Sequence variants of a minibinder against a Bacilli eL8/eL30/eS12/Gadd45 domain protein

The target is a ribosomal protein eL8/eL30/eS12/Gadd45 domain-containing protein from Bacilli.

Target sequence: MHDNRQKVLNLLGLARRANKLVTGQDLVLAAIRKQKVALVFLAHDGGASSQKKFTDKAHFYQIPLVTDFTRDELTNATGMARSVIGVNDQGFAKQMKAYLRKQEDDT

Starting minibinder sequence: MSPADRRHAEDVLVNIEALEPGFPDSGDRPEYVRAMQSLRRDKLEQARARGFESAARLLEEMPTDDFEEAREMARRLLAQ

The two are predicted to dock like this:
């Protein structure tokens, strides 16, 4: 059976195929400010400036932030070289969050 | 089936299972059906290019608008 981290990465790939992702730092920031994104993935191996910027903005605008994945993991899941990804679909975001909560509870 | 063929079918199943818990109305939403069609098309092209006959047959036969049936078909194949 596959772990919940891999299921989240697979959901990212499906969300891309459904055209439910926002990518690009400026576009993700705008979506955060406008509340047009339900969940944001931020690679934990990105630059400190970028980490602080997205962490502060997601917190201020009350957008859930996921930092569990590397840039390579996000790139492989979506087929796009990205360090930050917004999910703008509540169904995908809800399911991704559910898998991440289950993995946390199992620790 | 070969180990590589089996791994391809397992990857298909993992993608379909990611939609399982709490994913509402997945079979009725056109964008989710299109995403599944896109996944099936890409995985089928890959399977055919690599000679993965069992994975290719699964992908040719699975529905894209009935995620439960698609998961059941993949699980049956992999239980063999």
């Amino acid at each position: 059976m596959h772990d919940n981290r891999q299921k989240v990465l697979n959901l990212l790939g499906l969300a891309r195929r459904a055209n439910k992702l926002v990518t690009g730092q400026d576009l993700v920031l705008a979506a955060i400010r406008k509340q047009k994104v339900a969940l944001v993935f931020l690679a934990h191996d990105g630059g400190a400036s970028s980490q602080k910027k997205f962490t502060d903005k997601a917190h201020f605008y009350q957008i859930p932030l996921v930092t569990d994945f590397t840039r390579d993991e996000l790139t492989n899941a979506t087929g796009m070289a990205r360090s930050v990804i917004g999910v703008n679909d509540q169904g995908f975001a809800k399911q991704m969050k559910a898998y991440l909560r289950k993995q946390e509870d199992d620790t | 089936m070969s180990p590589a063929d089996r791994r391809h079918a397992e990857d298909v199943l993992v993608n379909i299972e990611a939609l399982e818990p709490g994913f509402p109305d997945s079979g009725d939403r056109p964008e989710y059906v299109r995403a599944m069609q896109s996944l099936r098309r890409d995985k089928l092209e890959q399977a055919r290019a690599r000679g993965f006959e069992s994975a290719a047959r699964l992908l040719e036969e699975m529905p894209t608008d009935d995620f439960e049936e698609a998961r059941e078909m993949a699980r049956r194949l992999l239980a063999q």

All structures and outcomes below are computed predictions rather than measurements, and real binding may differ.

The first variant, E10D+D42E, gives a large predicted loss against the starting design. The binder's Asp42, on helix 2, originally forms a salt bridge with the target's Arg17, while binder Glu10 has no stable contact. Both mutations preserve charge, yet the variant cannot be placed reliably on the target. The longer glutamate may suit the bridge poorly, or aspartate at position 10 may weaken helix 1.

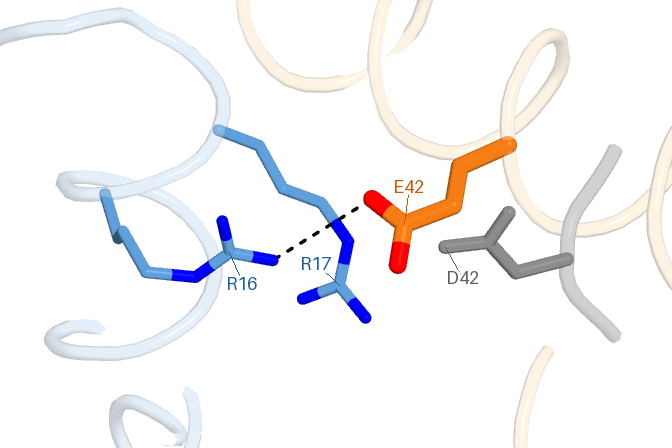
D42E near target Arg16 and Arg17, with the old side chain in gray, the new one in orange and target residues in blue. Here and below, any dashes link polar atoms that lie close in one sampled model; the description keeps to bonds found in a majority of the models.

With D25E+E31A, computed binding goes up. The binder's Glu31, on helix 2, forms a salt bridge with target Lys20 but also lies near the like-charged target Asp89. Alanine only grazes target Ala18 and Lys20, and the binder's loop residue Asp28 takes over the bridge. Binder position 25, on helix 1, has no regular partner before or after. Relief of charge repulsion is a plausible cause, although the mutations are not separated. This variant becomes the current lead.

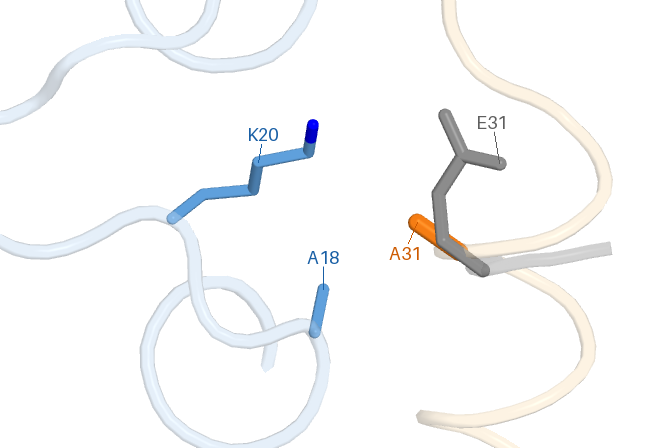
E31A beside target Ala18 and Lys20.

F23I+L39K brings a large predicted loss. In the current lead, Phe23 on helix 1 rests against target Gly91, Phe92 and Gln95, and Leu39 on helix 2 lies against target Arg17. No dependable complex emerges for the variant. Isoleucine lacks the flat aromatic face and lysine would put a positive charge beside the arginine, so either could be responsible.

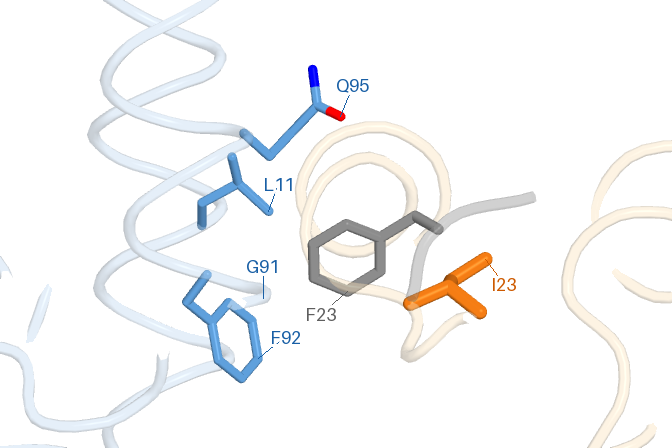
F23I, with the variant laid onto the earlier design's pose, near target Leu11, Gly91, Phe92 and Gln95.

E20D+Y32R takes computed binding sharply down. The binder's Glu20, on helix 1, contacts target Gln95 and hydrogen-bonds to target Tyr99, while binder Tyr32, on helix 2, hydrogen-bonds to target Asp89 and packs against target Phe92. After mutation, the binding position is uncertain. Aspartate has less reach than glutamate, and arginine, though able to pair with an acid, probably replaces the tyrosine ring poorly.

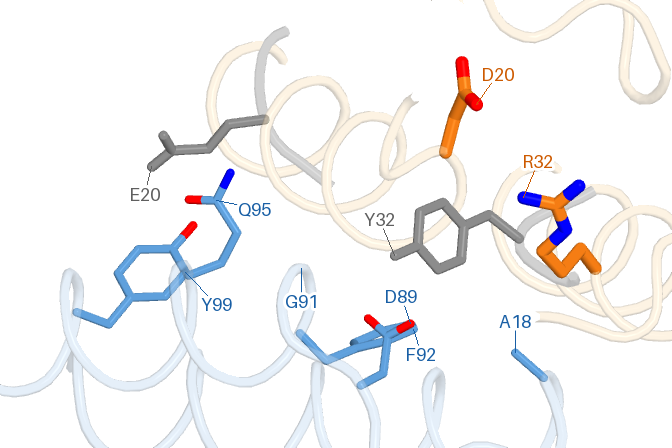
Y32R and E20D with target Asp89, Phe92, Gln95 and Tyr99.

The single mutation V14N produces a predicted gain. Valine at this helix 1 position touches target His2, whereas asparagine makes a backbone hydrogen bond with Asn10 in a target helix. A neutral polar side chain appears to suit this polar edge of the site. The variant becomes the current lead, carrying V14N+D25E+E31A.

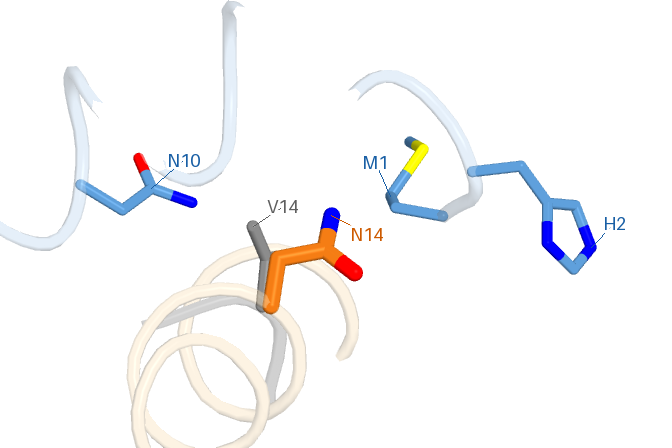
V14N near target Met1, His2 and Asn10.

For E20D+S38R, the predicted loss is large. The binder's Ser38, on helix 2, fits against target Arg17 with backbone and side-chain hydrogen bonds, and binder Glu20 touches target Gln95. Neither replacement keeps a consistent contact, and the binder shifts on the target. An arginine in place of the small serine would plausibly crowd and repel target Arg17, though the shortened acid may also contribute.

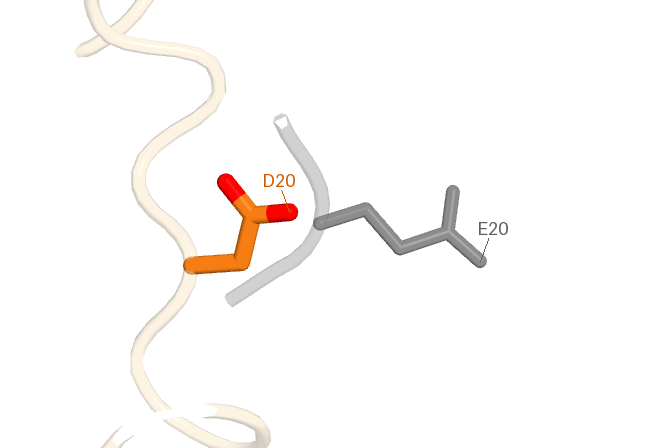
E20D, with the old binder laid onto the new pose and no target residue close enough to draw.

N14D+M62P sends computed binding far down. The binder's Asp14 only brushes target Asn10, without the hydrogen bond that asparagine makes. Binder position 62, in a loop, has no lasting target contact in either form, and a new contact between binder Met36 and target Leu14 does not compensate. The added charge or a proline-induced change in the binder's fold could underlie the result.

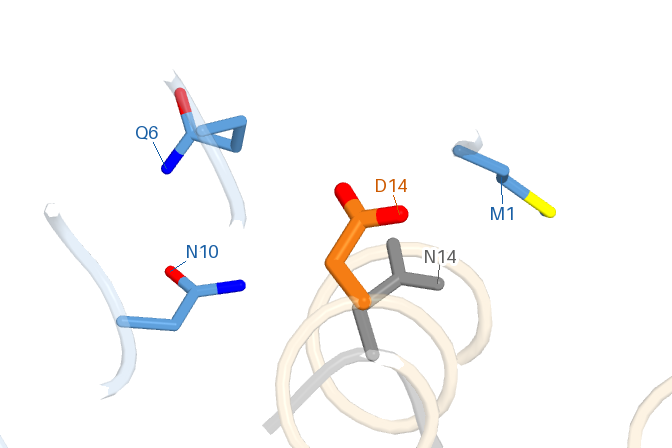
N14D near target Met1, Gln6 and Asn10.

A35I+L39P leads to a large predicted loss. On binder helix 2, Ala35 sits closely against target Leu14, Arg17 and Ala18, and binder Leu39 flanks the same arginine. The variant has no well-defined bound arrangement. Branched isoleucine may not fit the space that alanine occupies, and proline is likely to disrupt the helix that carries these contacts.

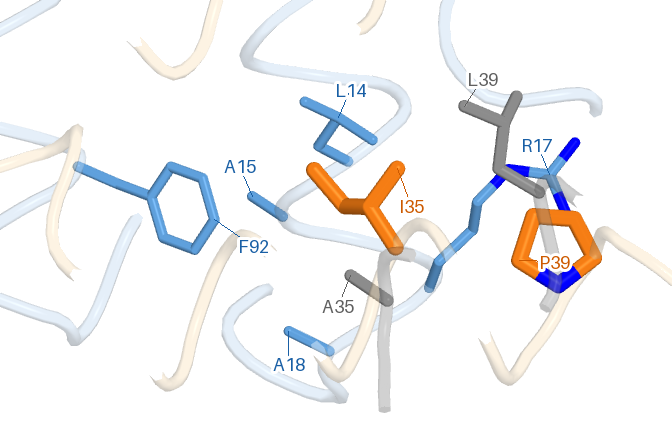
A35I and L39P, with the variant laid onto the earlier design's pose, near target Leu14, Arg17 and Ala18.

With A18F+L39Q, computed binding goes down steeply. The binder's Ala18, on helix 1, touches target Leu11 and shares a backbone hydrogen bond with target Tyr99. Phenylalanine packs against both and against target Leu14, while binder Gln39 keeps the contact with target Arg17 and also reaches Leu14. However, the binder moves: its Asn14 and Tyr32 lose their hydrogen bonds, and its Leu19 leaves target Leu14. The new packing seems to come at the expense of existing interactions.

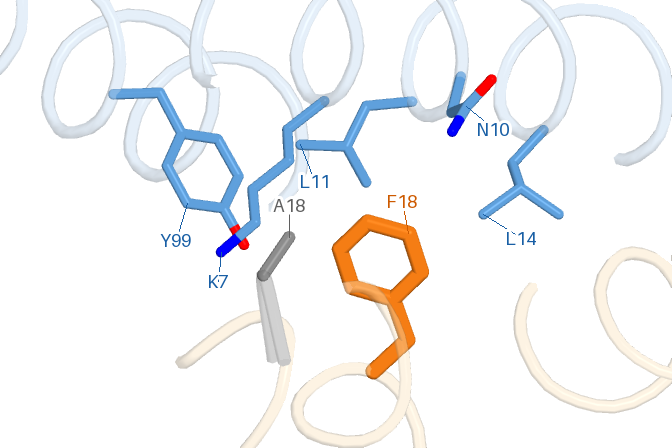
A18F, with the old binder laid onto the new pose, near target Leu11, Leu14 and Tyr99.

E20Q+A35Y results in a large predicted loss. The mutations neutralize the binder side chain next to target Gln95 and put a bulky ring where binder Ala35 meets target Leu14, Arg17 and Ala18. The modelled complex is too uncertain to show new contacts. Crowding at position 35 would fit both this result and the isoleucine variant, although each includes a second mutation.

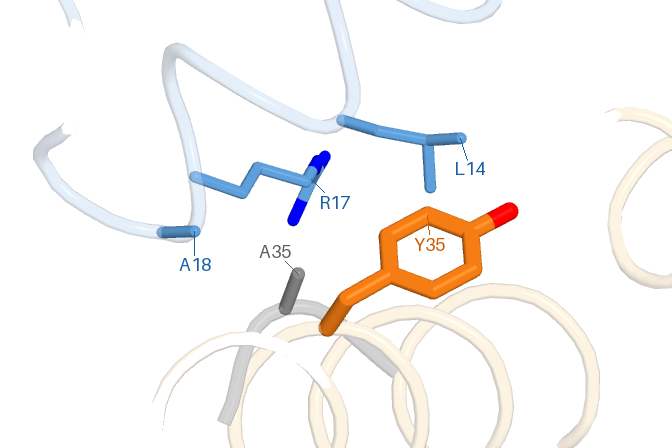
A35Y beside target Leu14, Arg17 and Ala18.

In the A18W+L39F variant, computed binding goes down. Where the binder's Ala18 packs only against target Leu11, tryptophan also reaches target Leu14 and Phe92, but lacks the backbone hydrogen bond to target Tyr99. Binder Phe39 retains target Arg17 and adds Leu14, while binder Glu20 parts from target Gln95. Both rings find nonpolar partners, but their bulk may compromise the fit.

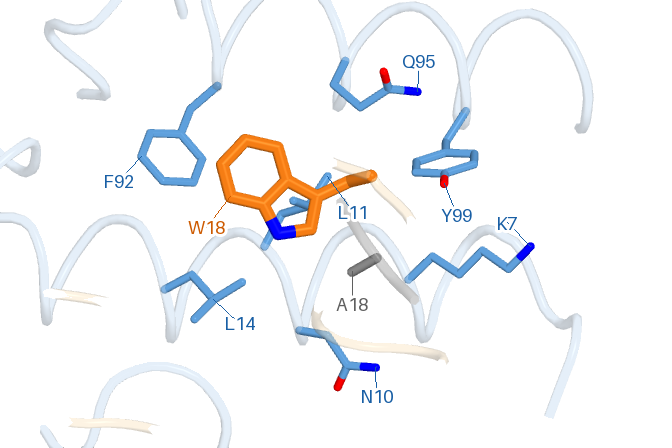
A18W among target Leu11, Leu14, Phe92 and Tyr99.

Y32Q on its own causes a large predicted loss. The binder's tyrosine hydrogen-bonds to Asp89 in a target loop and lies against both that residue and target Phe92. Glutamine holds neither partner, and the hydrogen bond between binder Asn14 and target Asn10 also disappears. A flexible amide can donate a hydrogen bond, but it apparently lacks the reach and flat packing surface that let tyrosine engage an acid and an aromatic ring together.

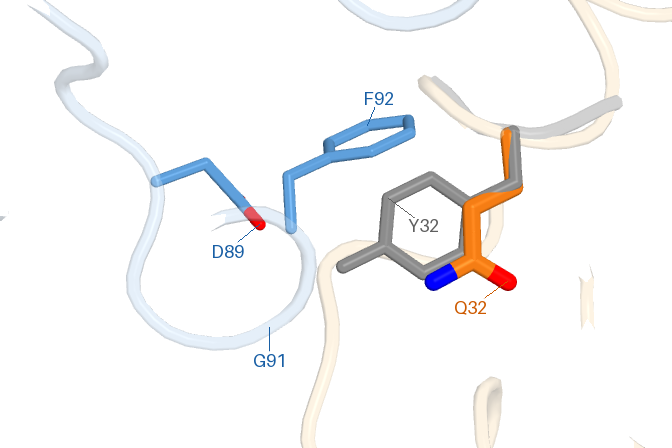
Y32Q near target Asp89, Gly91 and Phe92.

A18L alone leaves computed binding essentially unchanged. Leucine extends the packing from target Leu11 to target Lys7, Asn10, Leu14 and Tyr99. In exchange, the backbone hydrogen bonds at binder positions 14 and 18 disappear, as does the contact between binder Glu20 and target Gln95. These effects may roughly cancel, and the current lead keeps alanine.

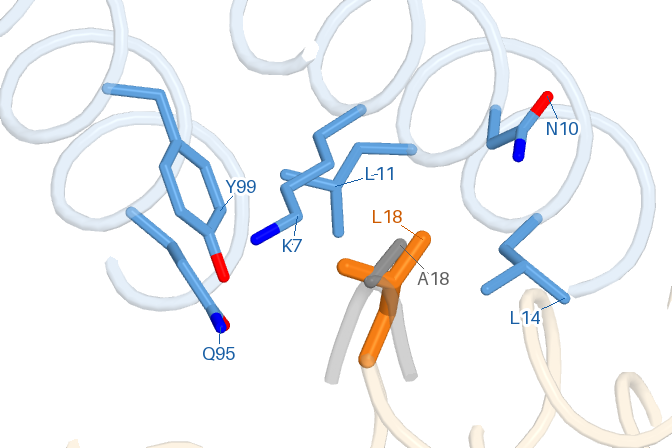
A18L among target Lys7, Asn10, Leu11, Leu14 and Tyr99.

E20W+A31M yields a large predicted loss. In the current lead, binder Glu20 leans on target Gln95, and binder Ala31 makes only light contact with target Ala18 and Lys20. The variant puts larger, more hydrophobic side chains at both positions and does not settle into a reliable complex. Tryptophan may be hard to accommodate, or methionine may intrude on the nearby salt bridge to target Lys20, but no new contacts are available to distinguish these explanations.

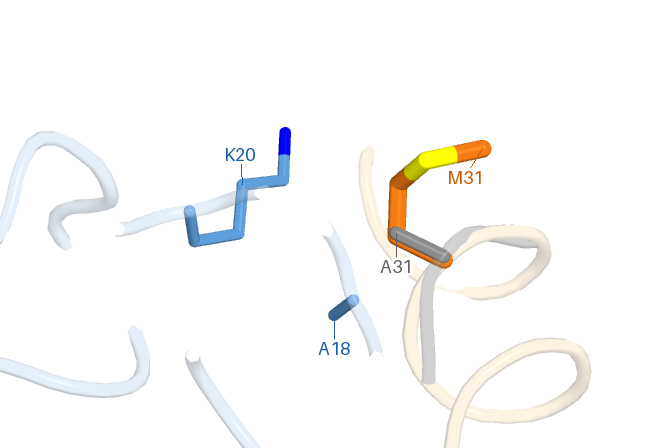
A31M, with the variant laid onto the earlier design's pose, beside target Ala18 and Lys20.

After N15Q+F23A, computed binding goes down by a wide margin. Both positions are on binder helix 1, where Asn15 skims target Asn10 and Leu14, and Phe23 covers target Gly91 and Phe92. The variant's placement on the target is unresolved. Removing the ring would strip away nonpolar packing, and the longer amide at position 15 may fit poorly, so the result cannot be assigned to one mutation.

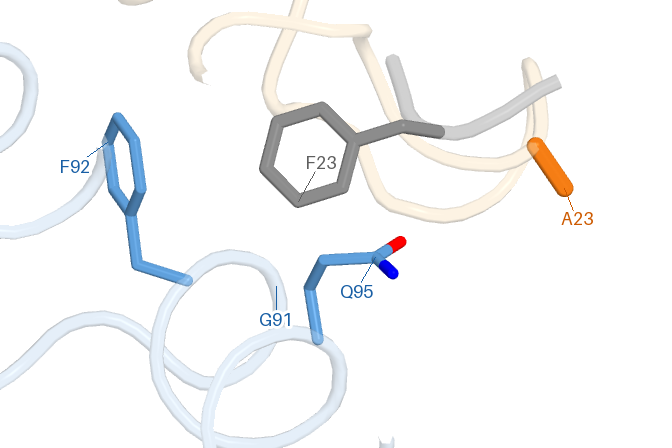
F23A, with the variant laid onto the earlier design's pose, near target Gly91, Phe92 and Gln95.

The single mutation N15M gives a large predicted loss. Methionine presses against target Asn10 and Leu14, which asparagine only grazes, and binder Leu19 gains a contact with target Phe92. At the same time, the backbone hydrogen bonds from binder Asn14 to target Asn10 and from binder Ala18 to target Tyr99 are lost. The longer side chain may disturb how helix 1 sits. The contacts do not fully explain the size of the effect, since A18L gives up the same two bonds at no net cost.

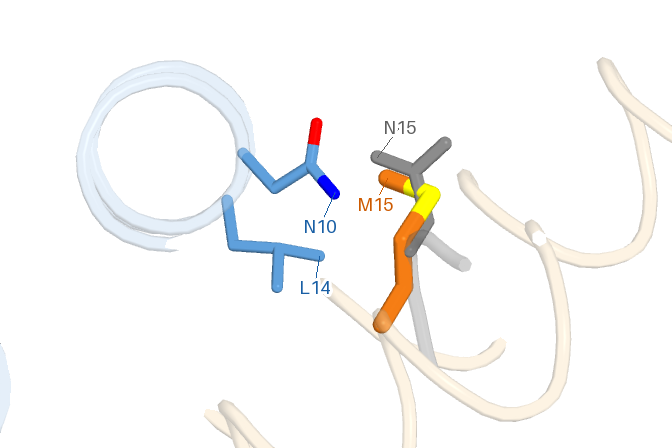
N15M beside target Asn10 and Leu14.

A18L+G22A produces a large predicted gain. Binder Leu18 packs against target Lys7, Asn10, Leu11 and Tyr99, a broader surface than alanine covers. One helical turn along, binder Ala22 meets target Gly91 and Phe92, where glycine has no regular contact. The binder shifts, bringing its Asn15 against target Leu14 and its Glu25 against target Gln90 and Gly91. Binder Asn14 gives up its hydrogen bond, binder Glu20 leaves target Gln95, and binder Phe23 leaves target Gly91.

Because A18L alone is neutral in the same background, the improvement depends on G22A, although whether it also needs the leucine is untested. The added methyl group may fill a small gap against the target, and alanine generally stabilizes a helix better than glycine. This variant becomes the current lead, and both mutations are carried forward.

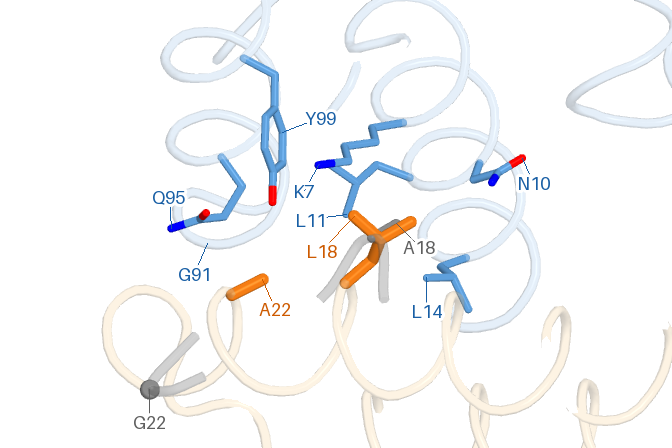
A18L and G22A with target Lys7, Asn10, Leu11, Gly91 and Tyr99.

With Y32K, computed binding goes far down. Binder Tyr32 still hydrogen-bonds to target Asp89 and rests against target Phe92 in the current lead, whereas the lysine variant has no trustworthy bound position. Lysine could in principle form a salt bridge with the aspartate. Together with the glutamine and arginine variants, this result suggests that neither polarity nor complementary charge makes up for the tyrosine ring.

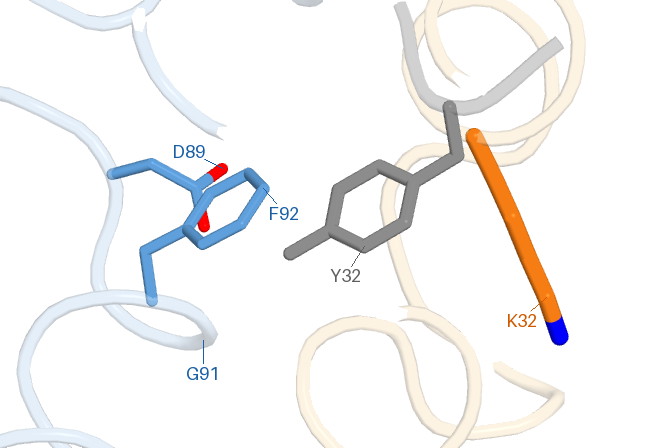
Y32K near target Asp89, Gly91 and Phe92.

For N15H+R34S, the outcome is a large predicted loss. Binder Asn15 lies against target Leu14, while binder Arg34, on helix 2, has only glancing contact with target Arg17, Ala18 and Asn19. No clear binding mode remains after mutation. A poor fit of the histidine ring would agree with the glutamine and methionine variants, which also enlarge position 15, but a cost from removing the arginine cannot be excluded.

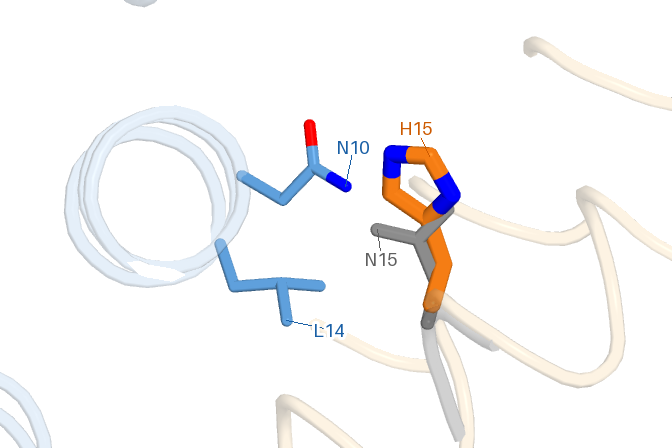
N15H, with the variant laid onto the earlier design's pose, beside target Asn10 and Leu14.

The best design overall carries V14N+A18L+G22A+D25E+E31A. It shows a large predicted gain over the starting design, and its interface is modelled with confidence.

Final minibinder sequence: MSPADRRHAEDVLNNIELLEPAFPESGDRPAYVRAMQSLRRDKLEQARARGFESAARLLEEMPTDDFEEAREMARRLLAQ

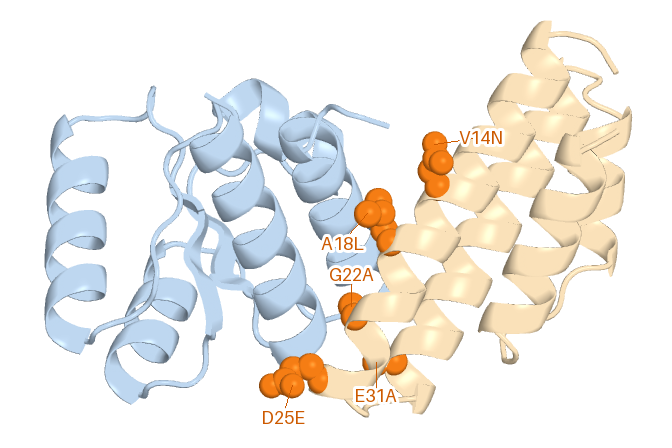
The whole final complex, with the target in pale blue, the binder in pale orange and the side chains that differ from the start as orange spheres.

Against this target, the predictions favor a binder with two contacting helices and closely sized side chains. On helix 1, the preferred combination is leucine at position 18, against target Lys7, Asn10, Leu11 and Tyr99, with alanine at position 22, against target Gly91 and Phe92. A compact asparagine at binder position 15 and a leucine at 19 cover target Leu14. Neutral asparagine is the favored residue at binder position 14, though in the final complex it touches target Met1 instead of hydrogen-bonding to Asn10.

On helix 2, the predictions favor tyrosine at position 32, which engages both target Asp89 and Phe92, and small alanines at positions 31 and 35. Target Arg17 is enclosed by binder Ala35, Ser38, Leu39 and Asp42, which together supply nonpolar packing, hydrogen bonds and a salt bridge. Around the connecting loop, binder Glu25 and Asp28 pair with target Lys94 and Lys20, respectively, and binder Ser26 adds a hydrogen bond to target Asp89.

The predictions argue most directly against replacing binder Tyr32 with glutamine or lysine, or binder Asn15 with methionine. Less certainly, because the evidence comes from paired mutations, they disfavor aromatic rings at binder position 18, bulk at 35, replacement of binder Glu20 or Phe23, and proline within helix 2. They likewise suggest avoiding positive charge beside target Arg17 and an acid close to target Asp89. Added contacts alone do not ensure a predicted gain, and a side chain that fits the available space appears to serve better than one that simply touches more of the target.